# Shaping a minibinder against rubrerythrin

The target is a rubrerythrin from Anaeromonas, or possibly one domain of it. The binding site lies across its helices, where hydrophobic side chains sit among charged and polar ones.

Target sequence: MGYTILDILDKLIQVEINIKNVYLEVAKITKFRRVNIVARILSKDKERHIEYYKEIREENSFELEEDIPFDIYDKISFLVNQFKTRIRIENFNTLDELLDYALEYEEMNKALLIDMQGRLLRKKEDNNTVAYKVLLEIIRERQKHISNIQNFIKPKNK

The binder has 63 residues and meets this site with its first two helices.

Starting binder: DENESLTKFIGVALQIILSSDDQAARVEMAKEFLESEGIDEVPEDFDDFSDEEIKEYVVEQVQ

Structure prediction before any mutation:
């Protein structure tokens, strides 16, 4: 019995489910119409990310069954659990507050993914594994989402 | 400023909506956004709109 990249994908899926549910609850509790609308849009975007991870899992199930050393899996599992404790429902009074929260989540998620990738790279040829390439693509998609959000958070200083 | 805030709101919504790889999903989310803004009807060919056409229509209708 060993741990695989599939187990890591399951953890990432659960993280996305948690943040999707946070955005749904934000939409439910907020008094502010624009926060409600954007939170609902963000929730649907997270549902798409969940579907993307599930498709990767299904399409690569045999290639991603390569065992991960337990000490590496244990460290990754600890980091994911620690990250999940930081995903909390908050009240937002402005759209900017919601966007700052969303950006922080995306940046922390990306940092976690990069840390995972670095821990999984044990040998030089690990860069050629399906597991490494899949994780790299997930990181790239996360960065694209971060860039999209950043376009609307930072006012121009003058 | 109310005009800058509206422009930011529309822009953020569109950026997230148009980030989907599925054209049917982009159209559906754009319709839901328009509905939330009080626009309950779209052109008959809206389902065939490109991303730029969706963006232009949403900006025009919500502003």
């Amino acid at each position: 019995m060993g741990y695989t990249i599939l187990d890591i994908l399951d953890k990432l899926i659960q993280v996305e489910i948690n943040i999707k549910n946070v955005y749904l609850e934000v939409a439910k509790i907020t008094k502010f119409r624009r926060v409600n609308i954007v939170a609902r849009i963000l929730s649907k975007d997270k549902e798409r990310h969940i579907e993307y991870y599930k498709e990767i899992r299904e399409e690569n199930s045999f290639e991603l069954e390569e065992d991960i050393p337990f000490d590496i899996y244990d460290k990754i599992s600890f980091l994911v659990n620690q990250f999940k404790t930081r995903i909390r429902i908050e009240n937002f009074n402005t759209l900017d507050e919601l966007l700052d929260y969303a950006l922080e989540y995306e940046e922390m998620n990306k940092a976690l993914l990069i840390d995972m990738q670095g821990r999984l790279l044990r040998k030089k040829e690990d860069n050629n594994t399906v597991a490494y390439k899949v994780l790299l693509e997930i990181i790239r998609e996360r960065q694209k989402h971060i860039s999209n959000i950043q376009n609307f958070i930072k006012p121009k200083n003058k | 400023d109310e005009n800058e805030s509206l422009t930011k709101f529309i822009g953020v919504a569109l950026q997230i909506i148009l980030s989907s790889d599925d054209q049917a999903a982009r159209v559906e989310m754009a319709k839901e956004f328009l509905e939330s803004e009080g626009i309950d009807e779209v052109p008959e060919d809206f389902d065939d709109f490109s991303d730029e056409e969706i963006k232009e229509y949403v900006v025009e209708q919500v502003q």

Every structure and binding outcome here comes from computation rather than experiment. Each step makes one or two replacements in the template, meaning the best binder so far, and is compared with it. Only an improvement changes the template.

## Helix 1 and its neighbours

Q: Binder Phe9, in helix 1, rests against target Arg34, Ile37, Val38 and Leu95. Binder Ser36, in helix 2, touches target Ile37 and hydrogen-bonds to Arg40. What's the binding verdict on Phe9Trp with Ser36Ala?

A: Unfavorable: predicted binding is far weaker, and the binder has no reliable placement. Tryptophan may be too bulky for the space around position 9, but this step cannot separate that effect from the loss of the serine hydroxyl.

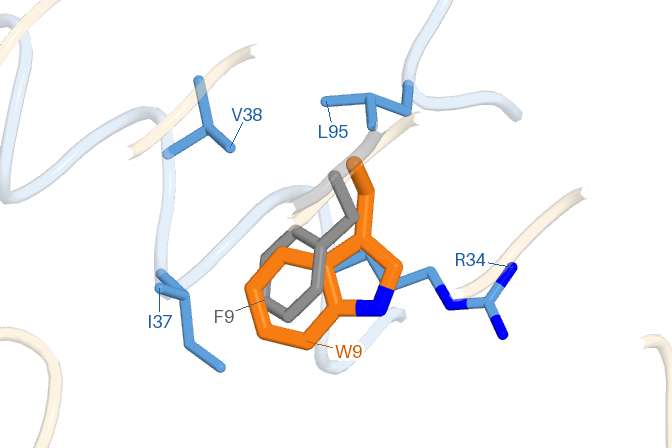
Phe9Trp, with the old side chain in gray, the new one in orange, and target Arg34, Ile37, Val38 and Leu95 in blue. These views use one predicted model apiece and draw its polar contacts as dashes; only those that persist from model to model count as bonds in the text.

Q: Binder Asp21, in the loop after helix 1, makes no consistent contact with the target. Up, down, or flat: how does Asp21Asn affect binding?

A: Flat, by prediction. Asn21 grazes target Glu141, and binder Val12 picks up a contact with target Val38. The loop residue probably lies too far out for its charge to matter much in this template.

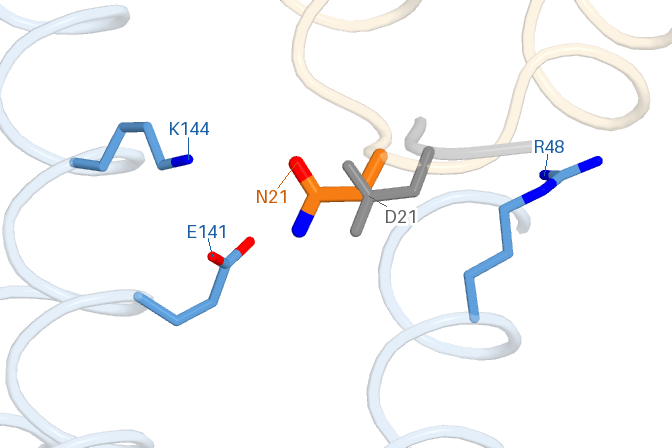
Asp21Asn, shown with target Arg48, Glu141 and Lys144.

Q: In helix 1, binder Val12 lies against target Leu99 and Phe152. Binder Gln15 touches target Asn148 and Phe152 and hydrogen-bonds to the former. Does Val12Ala with Gln15Pro hurt binding?

A: Yes, it hurts predicted binding, and the arrangement of the complex becomes uncertain. Proline lacks the backbone NH that a helix needs, which makes it a plausible cause, though the smaller side chain at position 12 could contribute.

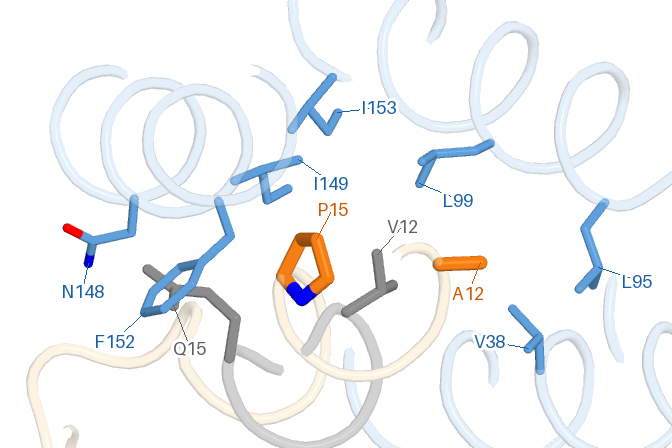
Val12Ala and Gln15Pro, with target residues including Leu99, Asn148, Ile149 and Phe152.

Q: Binder Lys8, in helix 1, forms a salt bridge with target Asp96, leans on Phe152 and hydrogen-bonds to that residue's backbone. One turn along, binder Val12 touches target Leu99 and Phe152. Will Lys8Ile with Val12Ala let the binder engage the target more strongly?

A: No, it is expected to engage less strongly, and no dependable binding mode emerges. Isoleucine is shorter than lysine and has no polar tip, so beside a small alanine it may leave this patch poorly covered. Neither replacement can be blamed alone.

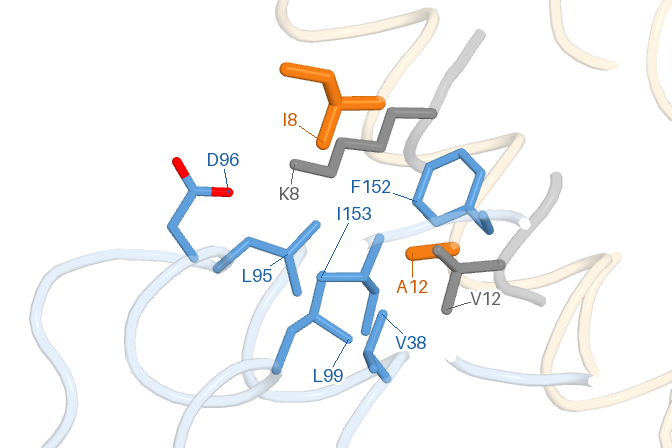
Lys8Ile and Val12Ala, with target residues including Leu95, Asp96, Leu99 and Phe152.

## Charged and polar contacts on both helices

Q: Binder Glu32, in helix 2, makes a salt bridge with target Lys44, while binder Val12 meets target Leu99 and Phe152. Does Val12Leu with Glu32Lys enhance binding?

A: No, it greatly reduces modelled binding and leaves the binder's position unresolved. Leucine may crowd the hydrophobic contact, and the new lysine would face another positive charge. Either or both could be responsible.

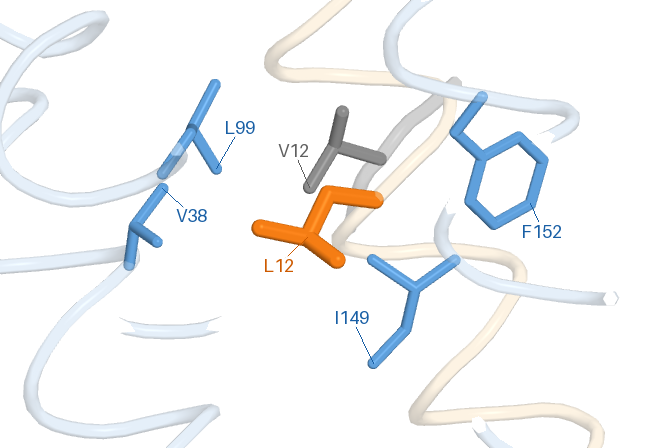
Val12Leu, shown with target Val38, Leu99, Ile149 and Phe152.

Q: Binder Glu37, in helix 2, forms a salt bridge with target Arg33. Would Glu37Lys make the binder better?

A: Probably not; it looks far worse in the prediction, which finds no convincing way to seat it. Reversing the charge likely turns attraction to target Arg33 into repulsion, along a target helix that also carries Arg34, Arg40 and Lys44.

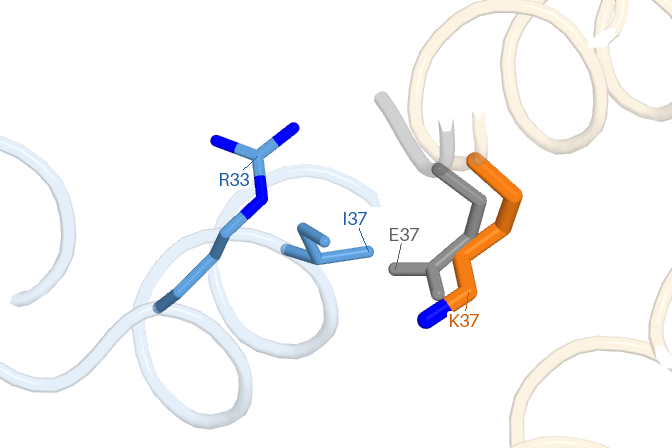
Glu37Lys beside target Arg33 and Ile37.

Q: Binder Ser5, early in helix 1, hydrogen-bonds to target Arg34. What's the binding verdict on Ser5Glu?

A: Favorable: predicted binding is stronger, and Ser5Glu enters the template. Glu5 lies near the like charge of target Asp96, which does not explain a gain. However, binder Glu2 now forms a salt bridge with target Arg34, so the benefit may be indirect.

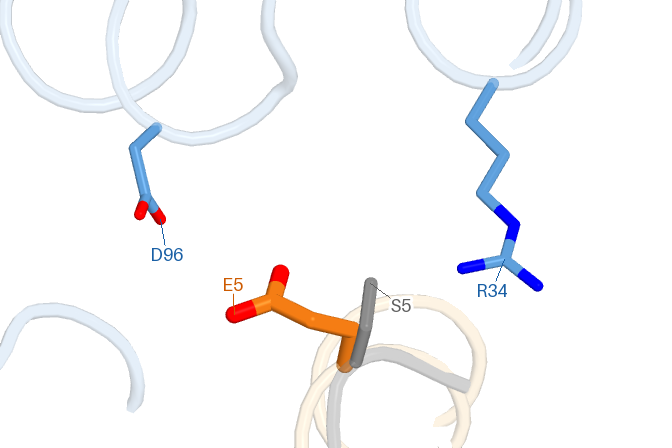
Ser5Glu, shown with target Arg34 and Asp96.

Q: At one end of helix 1, binder Glu2 pairs with target Arg34. At the other, binder Ser19 only brushes target Asp45, Arg48, His145 and Asn148. Does binding go up, down, or stay flat with Glu2Arg and Ser19Ala?

A: Down, and sharply, in the prediction. Arg2 finds no lasting partner, and Ala19 keeps just a faint contact with target Arg48. Losing the salt bridge is a likely cost, although removing the serine hydroxyl may also matter.

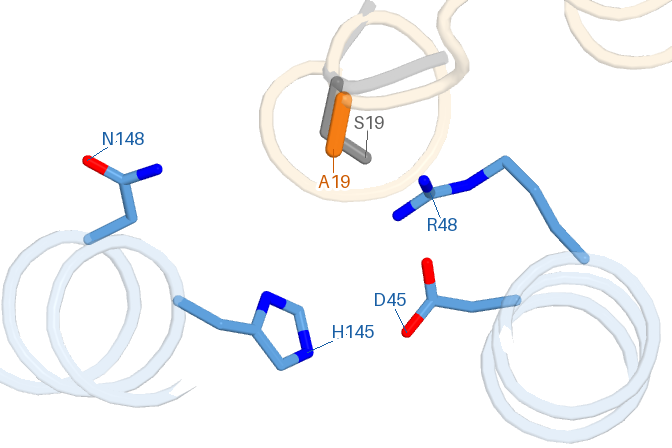
Ser19Ala among target Asp45, Arg48, His145 and Asn148.

## The hydrophobic face and its rim

Q: Binder Ile17, in helix 1, sits against target Ile41. Does Ile17Val hurt binding?

A: Yes, it hurts predicted binding badly. Val17 hardly reaches target Ile41, and the bridge from binder Glu2 to target Arg34 disappears, although binder Ser19 gains a hydrogen bond to target Asp45. Isoleucine's extra carbon may help seat the whole helix.

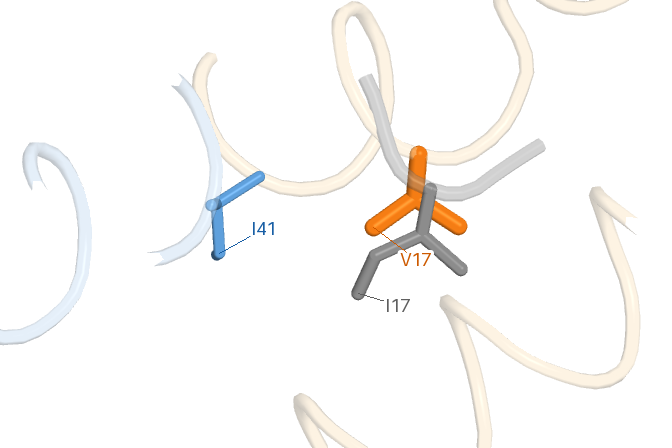
Ile17Val beside target Ile41.

Q: Binder Val12 still rests on target Leu99 and Phe152. Will Val12Leu on its own let the binder engage the target more strongly?

A: No, it is predicted to engage far less strongly, with no well-defined complex. Leucine is therefore damaging even without the charge reversal that accompanies it in the earlier step. The helices probably approach too closely here to admit a longer side chain.

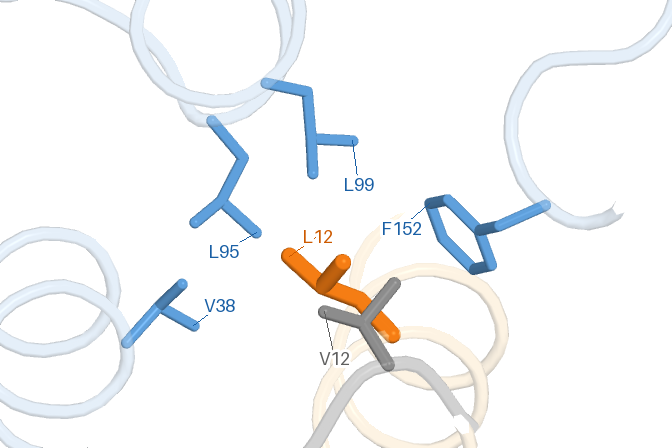
Val12Leu among target Val38, Leu95, Leu99 and Phe152.

Q: In helix 2, binder Ser36 touches target Ile37 and hydrogen-bonds to Arg40. Does Ser36Glu enhance binding?

A: No, it reduces computed binding. Glu36 keeps the contact with target Ile37, forms a salt bridge with Arg40 and makes a backbone hydrogen bond with Arg33. Binder Val12 also reaches target Val38. These contacts look helpful and do not explain the decline.

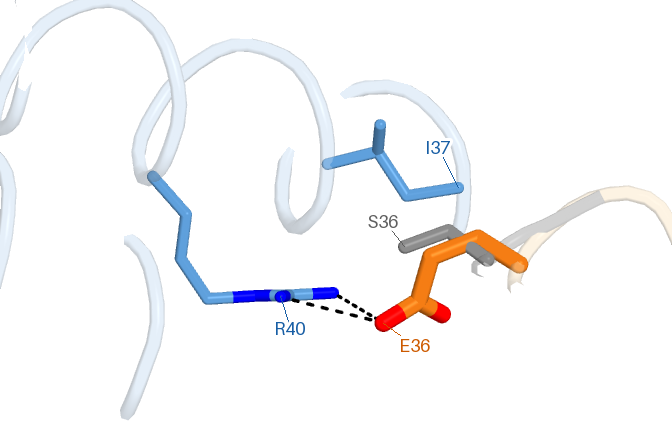
Ser36Glu, shown with target Ile37 and Arg40.

Q: Binder Gln15, in helix 1, lies against target Asn148 and Phe152, with a hydrogen bond to Asn148. Would Gln15Thr make the binder better?

A: Probably, yes. Predicted binding improves, and Gln15Thr joins Ser5Glu in the template. Thr15 touches both target residues but gives up the hydrogen bond. A compact, partly polar side chain may fit this spot while sacrificing less flexibility than glutamine does.

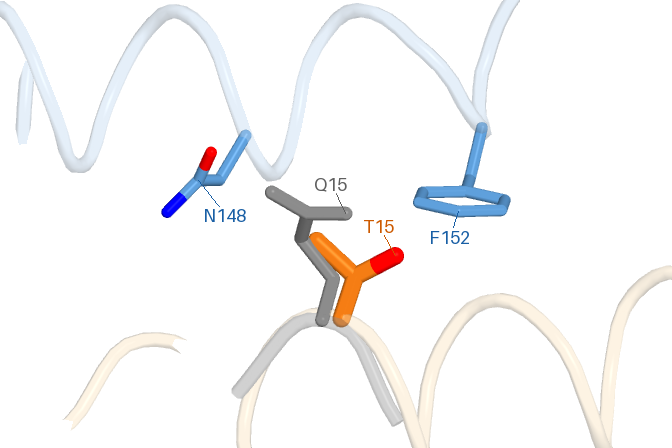
Gln15Thr beside target Asn148 and Phe152.

Q: Binder Phe9 nestles among target Arg34, Ile37, Val38 and Leu95. What's the binding verdict on Phe9Trp alone?

A: Unfavorable: modelled binding is far weaker, and the binder cannot be placed with any certainty. With binder Ser36 intact, the loss belongs to tryptophan. Its fused rings likely overfill a space suited to a single ring.

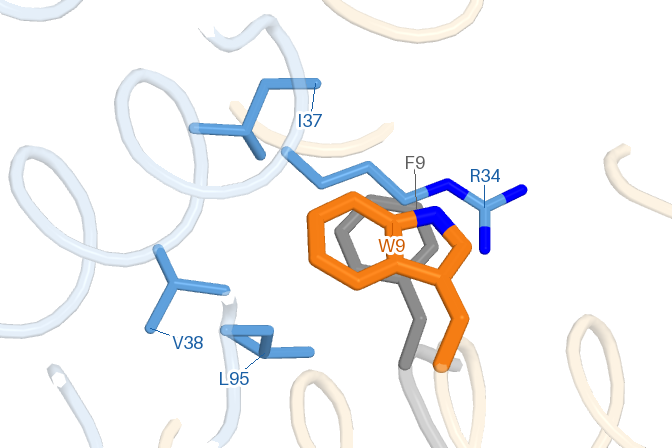
Phe9Trp among target Arg34, Ile37, Val38 and Leu95.

Q: Binder Thr15 now touches target Asn148 and Phe152. Up, down, or flat: how does Thr15Ile affect binding?

A: Down, by a large predicted margin. Ile15 touches the same two residues. Binder Ser20 loses a hydrogen bond to target Arg48, while binder Val12 gains contact with target Val38 and binder Asp21 forms a salt bridge with target Lys144. These shifts offer no clear explanation. Perhaps a larger, wholly nonpolar side chain sits poorly beside target Asn148.

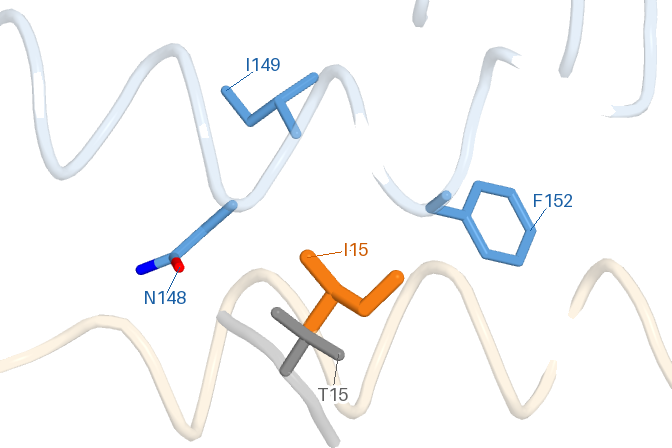
Thr15Ile, shown with target Asn148, Ile149 and Phe152.

Q: Binder Lys8 holds its salt bridge with target Asp96, and binder Val12 contacts target Leu99 and Phe152. Does Lys8Tyr with Val12Ala hurt binding?

A: No, it helps predicted binding greatly, and both replacements enter the template. Tyr8 spreads across target Leu95, Asp96, Leu99 and Phe152 and hydrogen-bonds to Asp96, while Ala12 still touches Phe152. Binder Thr15 and Ile16 now reach target Ile149, and binder Ser19 meets target His145. Binder Ser20 loses its packing and hydrogen bond with target Arg48, and binder Ser36 its hydrogen bond to target Arg40.

The ring may cover the hydrophobic patch while alanine lets the helix settle closer. Val12Ala fares poorly when paired with Lys8Ile on an earlier template, which suggests that tyrosine matters, but neither replacement is tested alone.

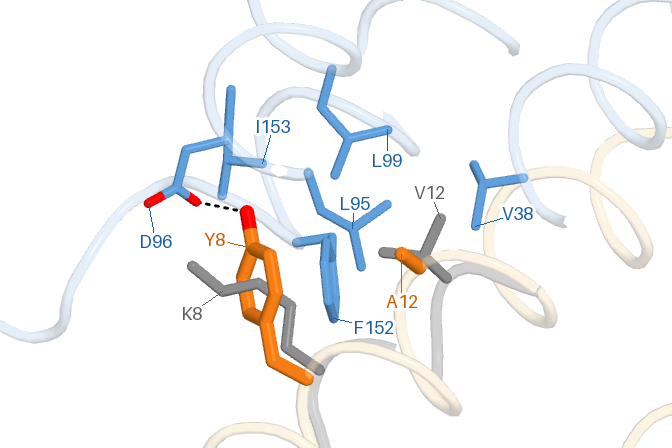
Lys8Tyr and Val12Ala, with target residues including Leu95, Asp96, Leu99 and Phe152.

## The tail, the loop and helix 1

Q: Binder Gln63, at the C-terminus, has no regular contact with the target. Will Gln63Leu let the binder engage the target more strongly?

A: No, it is expected to engage about as strongly, so the template keeps glutamine. Leu63 also finds no partner, and a hydrophobic group presumably adds little when it has nothing to lie against.

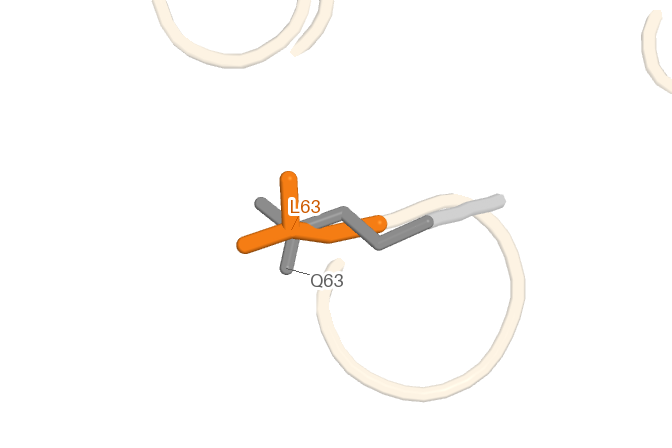
Gln63Leu, with no target residue near enough to be drawn.

Q: Binder Ser19, at the end of helix 1, now touches target His145 and hydrogen-bonds to Asn148. Does Ser19Asn enhance binding?

A: No, computed binding is essentially unaltered. Asn19 keeps both interactions, adds a backbone hydrogen bond with target His145 and lies against Asn148. Either small polar residue seems adequate, perhaps because new hydrogen bonds here merely replace ones to water.

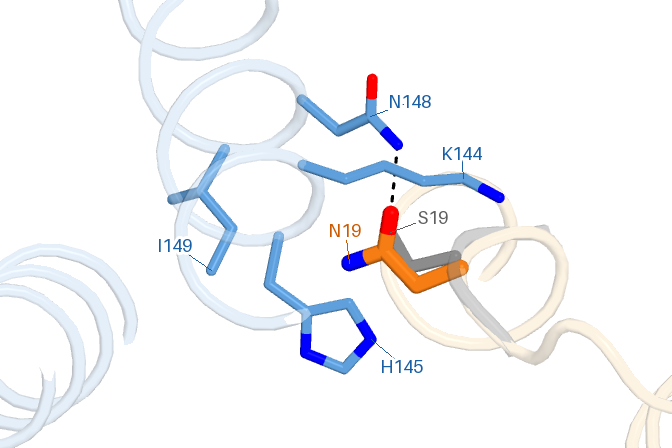
Ser19Asn, shown with target Lys144, His145, Asn148 and Ile149.

Q: Binder Ser20, in the loop, only skims target Asp45 and Arg48. Would Ser20Val make the binder better?

A: Probably not; predicted binding looks unchanged. Val20 makes fuller contact with both target residues, but they are charged, and covering them with a nonpolar group likely earns little.

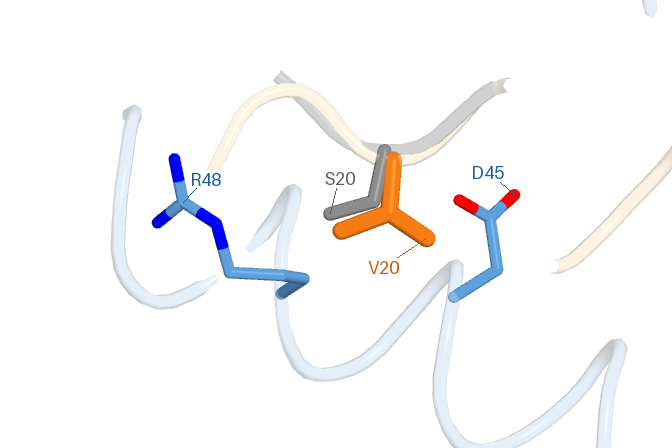
Ser20Val beside target Asp45 and Arg48.

Q: Binder Phe9 remains against target Arg34, Ile37, Val38 and Leu95. What's the binding verdict on Phe9Tyr?

A: Indifferent: no real change is predicted, and the template keeps phenylalanine. Tyr9 touches the same residues, while target Arg48 loses its salt bridge with binder Asp21 and its contact with binder Asp22. The space apparently accepts a hydroxyl on a single ring far more readily than the broader tryptophan.

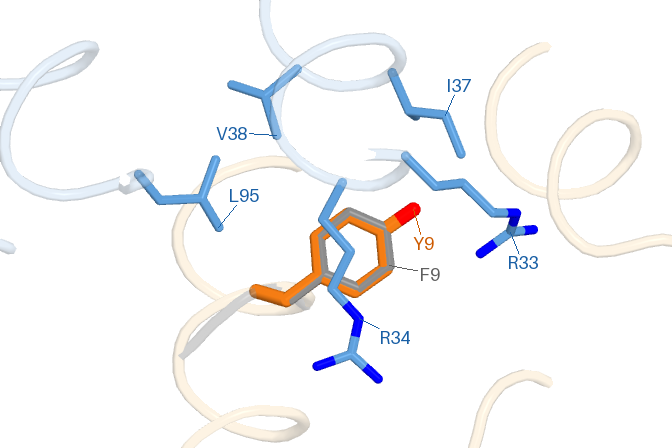
Phe9Tyr among target Arg33, Arg34, Ile37, Val38 and Leu95.

## The whole interface

The best design carries Ser5Glu, Lys8Tyr, Val12Ala and Gln15Thr. It is predicted to bind far better than the starting binder, and its interface is modelled with confidence.

Final binder: DENEELTYFIGAALTIILSSDDQAARVEMAKEFLESEGIDEVPEDFDDFSDEEIKEYVVEQVQ

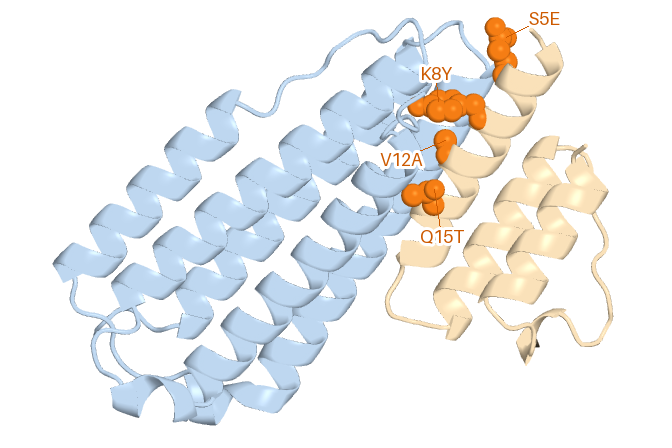
The final complex, with the target in pale blue, the binder in pale orange and the side chains that differ from the start as orange spheres.

The predictions favor a helix 1 whose side chains are closely matched in size to the target's hydrophobic face. Binder Tyr8 paired with a small Ala12 suits the patch around target Leu99 and Phe152, with the tyrosine hydroxyl reaching Asp96. Binder position 9 does best with a single aromatic ring and position 15 with a compact threonine. Binder Ile16 and Ile17 cover target Ile41, joined by binder Phe33 from helix 2, although of these three only position 17 is tested.

Around that face, the predictions favor acidic residues opposite the target's positive charges: binder Glu2, Glu32 and Glu37 pair with target Arg34, Lys44 and Arg33, respectively. Glu37 has the most direct support, and binder Glu5 appears to help indirectly. Serine or asparagine serves at binder position 19, and the replacements tried at 20, 21 and 63 make little difference.

The binder replacements that the predictions disfavor on their own are tryptophan at 9, leucine at 12, isoleucine at 15, valine at 17, glutamate at 36 and lysine at 37. Arginine at 2, isoleucine at 8, proline at 15 and lysine at 32 are also suspect, though each appears only alongside another replacement. Overall, the predictions reward a close fit on the hydrophobic face more reliably than extra contacts at its rim.